# Fitting a minibinder to a CGNR zinc finger protein

The surface in question belongs to a zinc finger CGNR domain-containing protein. It offers a largely nonpolar stretch of helix, with arginine-bearing loops on either side, and our 69-residue, three-helix binder lies across it.

The target sequence: MNFNSHTDLVVAVVVQLVNALTAGEARGRPYTPPQGEELAAAVTGILRPRPPREVSVAEAAELTAYAQEFRAVFEAVAAGDVDAAAERVNRLLAETDARPHLARHDGEPWHLHFHGPNGTFAADWAAGCATGLAVVLGGEFHDRLGVCTAPRCDRVFVDTSRNGTRRFCSTACQNRVKTAAFRARRA

The starting binder: LDYQIMQFKDMIENSDDPDDIEDMYEEVISFINLLLKYASEMGDSEDLRELQRLKREVKRLYREWKRRQ

Predicted starting complex, target first:
Amino acid sequence: MNFNSHTDLVVAVVVQLVNALTAGEARGRPYTPPQGEELAAAVTGILRPRPPREVSVAEAAELTAYAQEFRAVFEAVAAGDVDAAAERVNRLLAETDARPHLARHDGEPWHLHFHGPNGTFAADWAAGCATGLAVVLGGEFHDRLGVCTAPRCDRVFVDTSRNGTRRFCSTACQNRVKTAAFRARRA
Amino acid sequence: LDYQIMQFKDMIENSDDPDDIEDMYEEVISFINLLLKYASEMGDSEDLRELQRLKREVKRLYREWKRRQ
């Protein structure tokens, strides 16, 4: 994937938010997101706000709702419905009032922000995340948002392979599928 | 990041599936590398030092775990 370092970081944040904050199945087991203060700690670690601050429980809960929307984007692409994925990203950009603008703090370089003037903390992060997803969908690699194909796993990933051939969220899931296939051939 | 490093430590201490520990290691290191690149571009030397320290700690934990495998 050939994004600038900010876009690459944002896309990694989106993947982490979806996988941490959305229930489902992971690596053959049910997955339940963290709750309460544990949820807030997880989100704080993923976002790593600068200057440093802790994300509140309420802010983390709001971002959890956005993570469900981001998951739907990955699911649409994985189903081959890039049009539905793009429509959802556009709705998210509108809902979060995403606006490109340059900002800086004292002595720091100018950097690009994508949030509107009146957003909550979570909405501002969601605007950046939706913008990152829009960059992916609007580019050459628009089909690289994936959902794991291993049994009992729905974790999302970005396919950075040369030929778009990644099918699993992780090596562990790939190994589980290879081991099961080996056993089935001998049965 | 701090929460994910805690999870990596817990997985090692609980002797979780080695493939899952390998994956968690790669995820944490990959994320730290992205953060290092961004902090460098922003000129945030304090964050660079903290991230380099965290990267060394994660690598140390991983090497110790690998020796036991």
């Amino acid at each position: 994937m050939n994004f600038n370092s900010h876009t690459d970081l944002v896309v990694a944040v989106v993947v982490q938010l979806v996988n941490a904050l959305t229930a489902g199945e992971a690596r053959g087991r049910p997955y339940t997101p963290p709750q309460g203060e544990e949820l807030a700690a997880a989100v704080t670690g993923i976002l790593r706000p600068r200057p440093p601050r802790e994300v509140s429980v309420a802010e983390a809960a709001e971002l959890t709702a956005y993570a469900q929307e981001f998951r739907a984007v990955f699911e649409a692409v994985a189903a081959g419905d890039v049009d539905a994925a793009a429509e959802r990203v556009n709705r998210l950009l509108a809902e979060t009032d995403a606006r490109p603008h340059l900002a800086r703090h004292d002595g720091e370089p100018w950097h690009l922000h994508f949030h509107g003037p009146n957003g909550t903390f979570a909405a501002d992060w969601a605007a950046g995340c939706a913008t990152g997803l829009a960059v992916v969908l609007g580019g050459e690699f628009h089909d690289r948002l994936g959902v794991c194909t291993a049994p009992r796993c729905d974790r999302v990933f970005v396919d950075t392979s040369r030929n778009g051939t990644r099918r699993f969220c992780s090596t562990a899931c790939q190994n589980r599928v290879k081991t099961a296939a080996f056993r089935a051939r001998r049965a | 990041l701090d929460y994910q490093i805690m999870q990596f430590k817990d997985m090692i201490e609980n002797s979780d599936d080695p493939d899952d520990i390998e994956d968690m290691y790669e995820e944490v290191i990959s994320f730290i590398n992205l953060l290092l690149k961004y902090a460098s571009e922003m000129g945030d030397s304090e964050d660079l030092r903290e991230l380099q320290r965290l990267k060394r700690e994660v690598k140390r934990l991983y090497r110790e775990w690998k020796r036991r495998q």

The binder's second helix covers target Leu9, Val13 and Gln16, its first helix begins near target Ala42, and its third faces target Arg48 and Arg50. None of these binders has been made or assayed, so every structure and outcome is a prediction. We compare each design with the best so far, which we call the baseline.

## Around the target's arginine pair

We begin with F8L and D47E, which together are expected to make little difference. Binder position 8, in the first helix, has no stable target contact either way. In the third helix, Glu47 keeps the aspartate's charge and its salt bridges to target Arg48 and Arg50. The baseline stands.

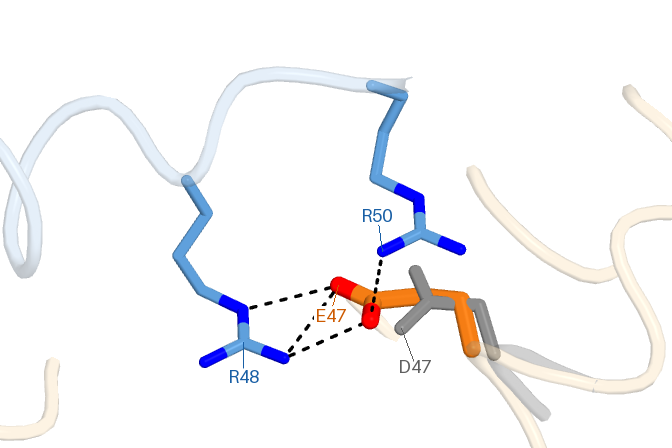
D47E beside target Arg48 and Arg50, with the old side chain gray, the new one orange and target residues blue. Each close-up shows one of several predicted models, with close polar atoms joined by dashes; only those that persist from model to model count as bonds in the text.

Next come L35Q and L51V, a pairing expected to help. Binder Leu35 rests against target Leu9 and Arg48, and Leu51 against Arg48, whereas their replacements only graze the surface. Meanwhile binder Glu27 gains a hydrogen bond to target Gln16, and Phe31 reaches target Ala12. Perhaps the second helix settles better, though neither substitution can take sole credit. Both enter the baseline.

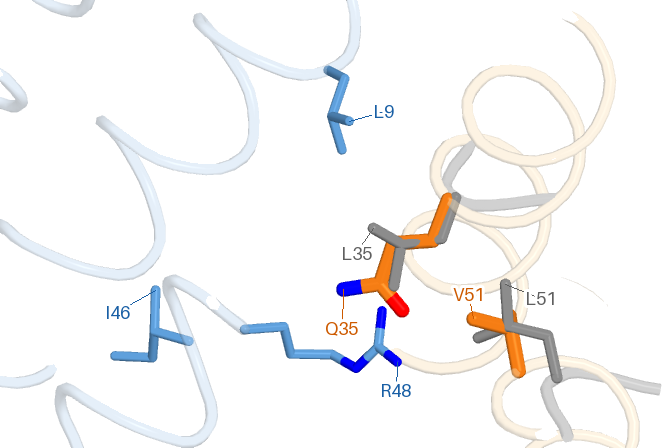
L35Q and L51V near target Leu9, Ile46 and Arg48.

D47Y, on its own, is expected to hurt badly. The tyrosine lies against target Arg50, but a neutral ring cannot keep the salt bridges to Arg48 and Arg50. Losing that charge pairing is the likely cost, and the baseline retains Asp47.

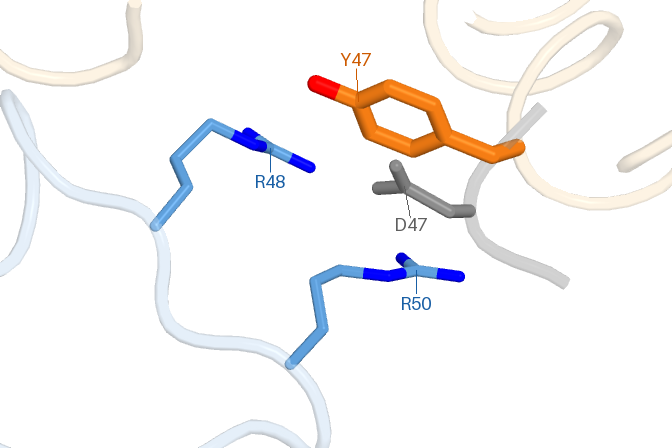
D47Y with target Arg48 and Arg50.

Combining Q4F, Q35D and V51Y is also expected to hurt a great deal. Binder Phe4 trades a hydrogen bond to the backbone of target Gly45 for packing against Gln16 and Ile46. Binder Tyr51 hydrogen-bonds to target Arg48, while Asp35 sits at the edge of target Leu9. A charge beside that nonpolar side chain may be costly, but we cannot separate the three effects. None is kept.

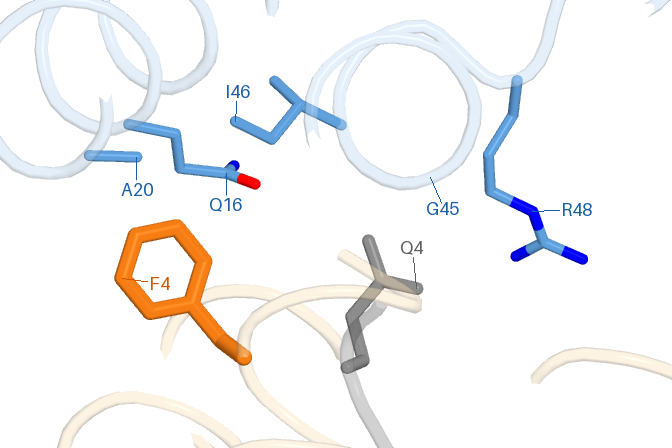
Q4F among target Gln16, Ala20, Gly45, Ile46 and Arg48.

## The edges of the interface

At the binder's amino terminus, L1G is expected to help. Neither leucine nor glycine holds a lasting contact with the target here, so the contacts leave the gain unexplained. Gly1 joins the baseline.

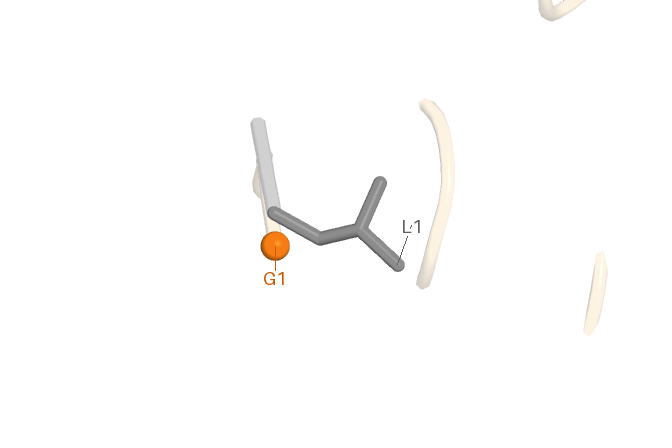
L1G, with no target residue near enough to draw.

With E41D, late in the second helix, we expect essentially no change. The shorter acid still hydrogen-bonds to target Ser5, suggesting that either length serves. We stay with Glu41.

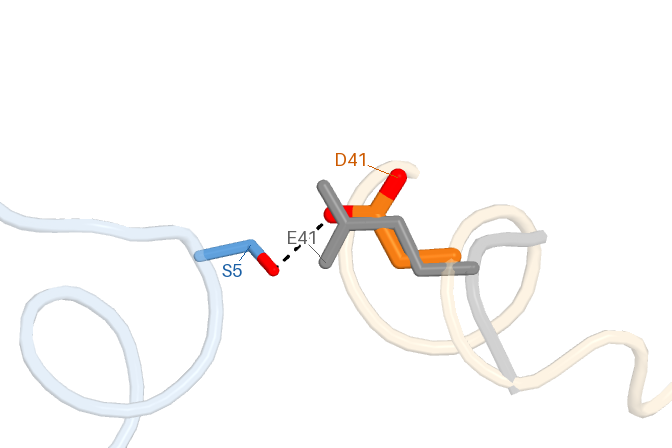
E41D next to target Ser5.

The design pairing M11E with D47Y is expected to perform much like the baseline. Binder position 11 only brushes target Arg27, before and after. Tyr47 again gives up the salt bridges, but now lies against both target Arg48 and Arg50, while binder Asp2, Gln4 and Gln35 gain polar contacts with Arg48. These may make up for the missing aspartate. The baseline is unchanged.

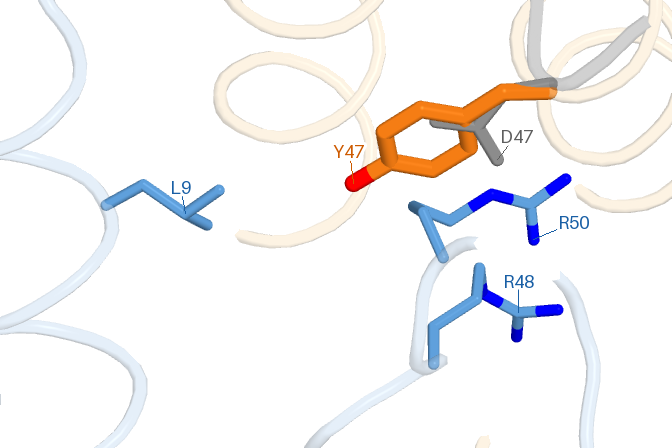
D47Y alongside target Leu9, Arg48 and Arg50.

Together, S15G and Y38H are expected to hurt. Binder Tyr38 covers target His6 and Leu9, and the smaller histidine keeps only Leu9. Position 15 lies in a binder loop with no persistent target contact. Lost packing could be responsible, as could a loop loosened by glycine, and we keep neither substitution.

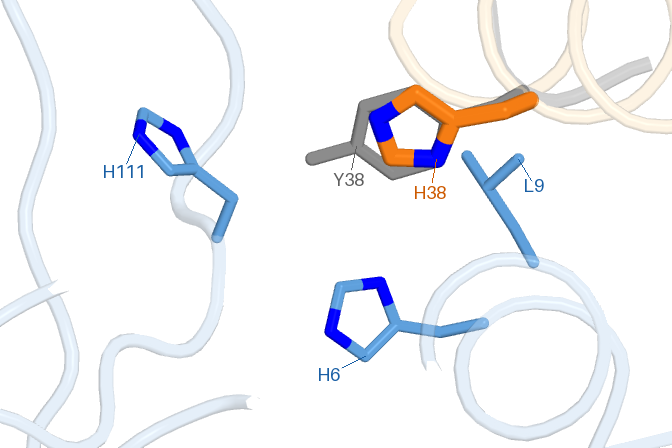
Y38H near target His6, Leu9 and His111.

Now take M11E, S30N and D47Y, whose combined effect is expected to be neutral. Binder Glu11 skims target Arg27 and Arg29, and position 30 stays out of steady contact. Tyr47 rests against target Arg48 and Arg50, and Arg48 again finds other partners, this time binder Gln4, Gln35 and Glu50. That fits the idea of compensation, but the baseline stays.

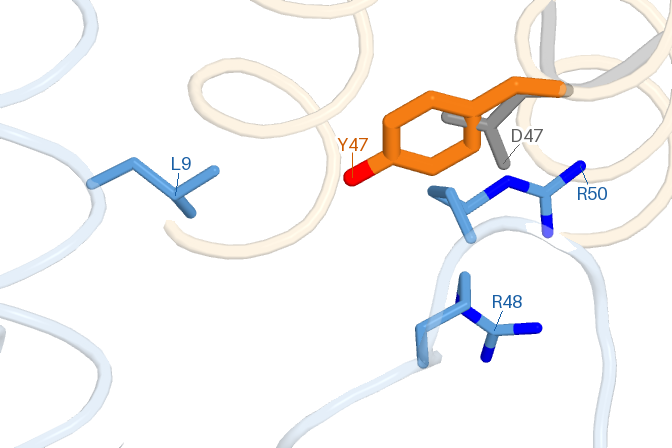
D47Y shown with target Leu9, Arg48 and Arg50.

## The nonpolar patches and their charged neighbors

In the second helix, F31Y with Y38P is expected to hurt. Binder Tyr31 gains a hydrogen bond to the backbone of target Ile46 but leaves Leu9, which Pro38 hardly reaches. Nearby contacts with target Ser5 and Asp8 disappear too. Proline lacks the backbone amide hydrogen a helix relies on, so local distortion is plausible, although Tyr31 may share the blame. Both are dropped.

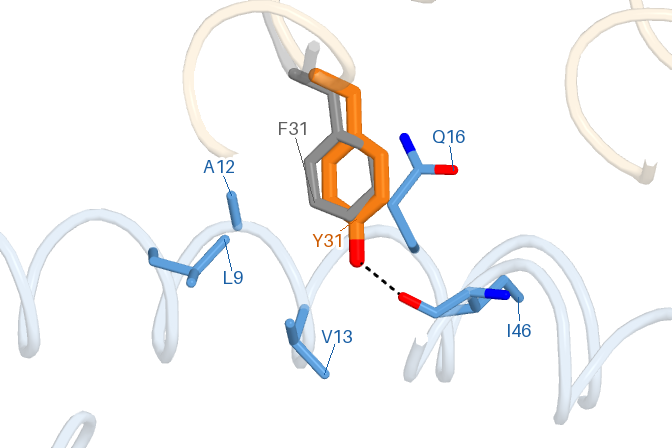
F31Y amid target Leu9, Ala12, Val13, Gln16 and Ile46.

We expect Y3I plus D17I to hurt severely. Binder Tyr3 spreads over target Ala42, Gly45 and Ile46, while isoleucine meets Ala41 and Gly45 instead. In the binder's loop, replacing Asp17 removes a salt bridge to target Arg176, and nearby Asp19 loses its hydrogen bond to target Asn175. Either site could account for the decline, and the design is set aside.

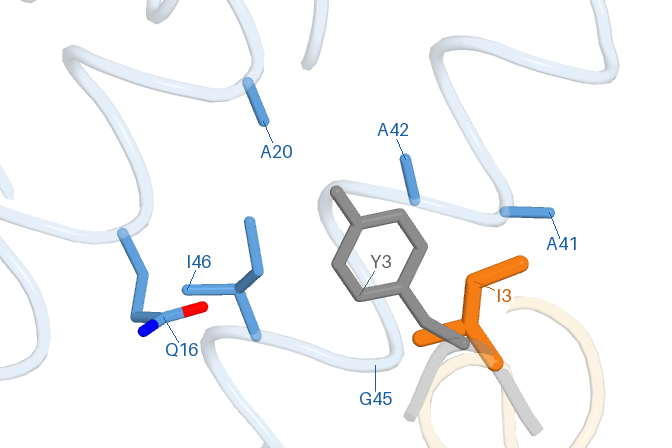
Y3I near target Ala41, Ala42, Gly45 and Ile46.

For E46I with D47Y, the expectation is little change. Binder Glu46 has only a glancing contact with target Arg50 to lose. Tyr47 exchanges salt bridges for packing against target Arg48 and Arg50, and binder Gln4 hydrogen-bonds to Arg48, possibly offsetting the loss. We keep the baseline.

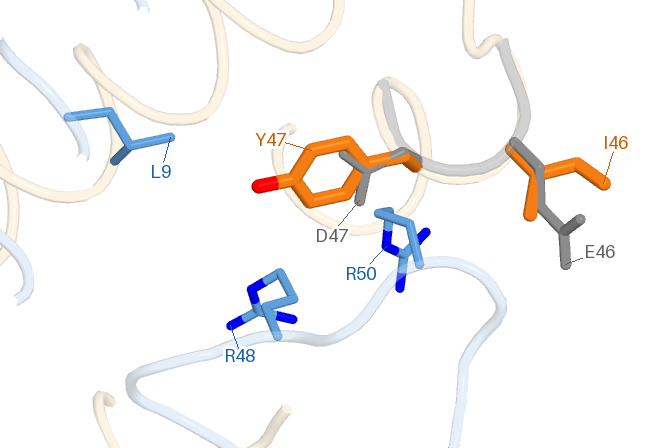
D47Y and E46I with target Leu9, Arg48 and Arg50.

A design carrying Y3G and E27L is expected to hurt greatly. Without a side chain, binder position 3 gives up target Ala42 and Ile46 and scarcely meets Gly45. Leucine at 27 can form neither the hydrogen bond to target Gln16 nor the salt bridge to Arg27. Both losses may matter, and neither substitution goes forward.

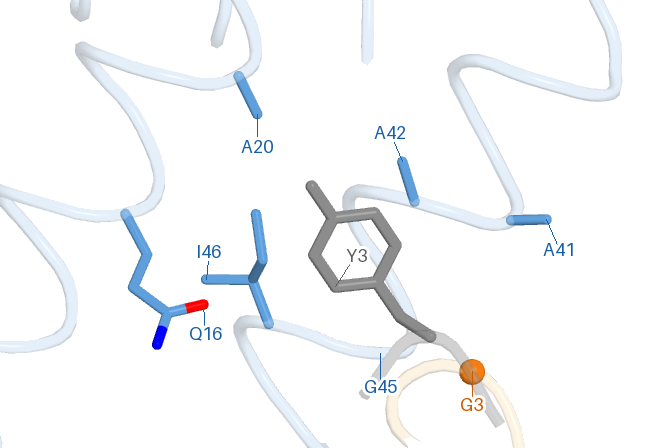
Y3G beside target Ala42, Gly45 and Ile46.

Q4L, M24Q and D47Y, taken together, are expected to help. Binder Leu4 loses the hydrogen bond to target Gly45, and position 24 has no regular target contact either way. Tyr47 lies against target Arg48 and Arg50, while Arg48 gains salt bridges from binder Asp2 and Glu50 and a hydrogen bond from Gln35. Similar arrangements appear in the neutral designs, so this alone does not explain the gain. All three substitutions enter the baseline.

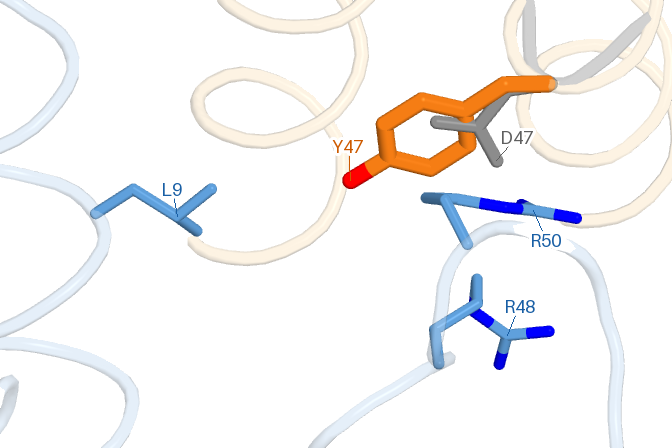
D47Y in the vicinity of target Leu9, Arg48 and Arg50.

Adding D19A, Y47F and E50D is expected to leave things about level. Binder Ala19 still touches target Ala172 but cannot hydrogen-bond to Asn175. Phe47 packs as the tyrosine does, suggesting that the ring matters more than its hydroxyl. The shorter binder Asp50 pairs with target Arg50 but no longer with Arg48. The baseline holds.

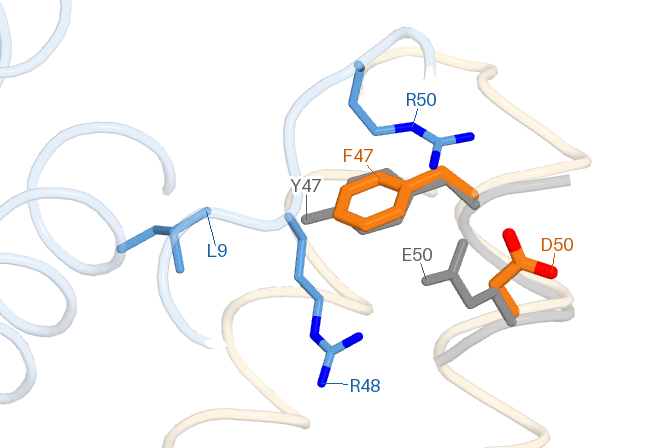
Y47F and E50D with target Leu9, Arg48 and Arg50.

E27S and F31T are expected to hurt sharply as a pair. Binder Ser27 loses the hydrogen bond to target Gln16. Thr31 supplies one, but forfeits the phenylalanine's packing across target Leu9, Ala12, Val13, Gln16 and Ile46. A small polar side chain probably covers this patch poorly, though its effect is not isolated. Neither substitution is retained.

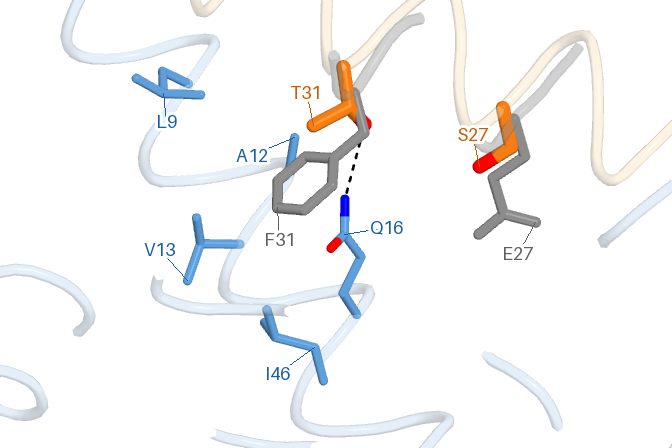
F31T and E27S facing target Leu9, Ala12, Val13, Gln16 and Ile46.

## The whole interface

The best design overall carries L1G, Q4L, M24Q, L35Q, D47Y and L51V. It is predicted to be far better than the start, and its interface is modelled with confidence.

Its sequence: GDYLIMQFKDMIENSDDPDDIEDQYEEVISFINLQLKYASEMGDSEYLREVQRLKREVKRLYREWKRRQ

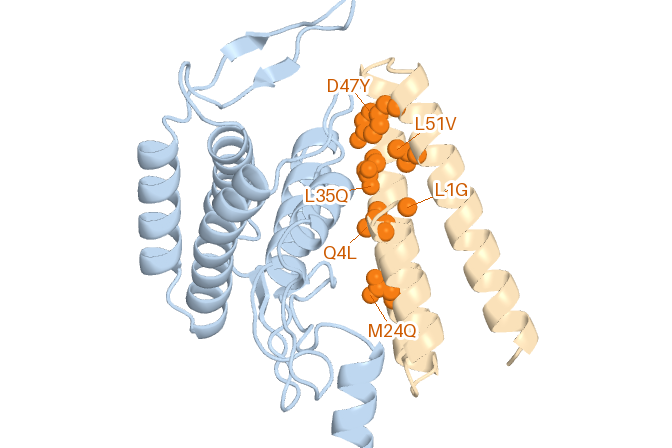
The final complex, with the target pale blue, the binder pale orange and side chains that differ from the start as orange spheres.

So what does this target want? The predictions favor aromatic cover for its helices: binder Phe31 on the patch around target Val13, Tyr38 over target His6 and Leu9, and Tyr3 over target Ala42 and Ile46. Around these, the best design places acids, with Asp17 and Asp20 at target Arg176, Asp23 at the backbone of target Thr171 and Ala172, and Glu27 at target Gln16.

For target Arg48 and Arg50, the predictions favor either an acid at binder position 47 or an aromatic ring backed by other polar partners for Arg48, such as binder Asp2, Gln35 and Glu50. They argue against removing that acid without such support. They also disfavor shrinking the binder's aromatics at 3, 31 and 38, or putting proline in the second helix, although each of those changes comes with other substitutions that may share the cost.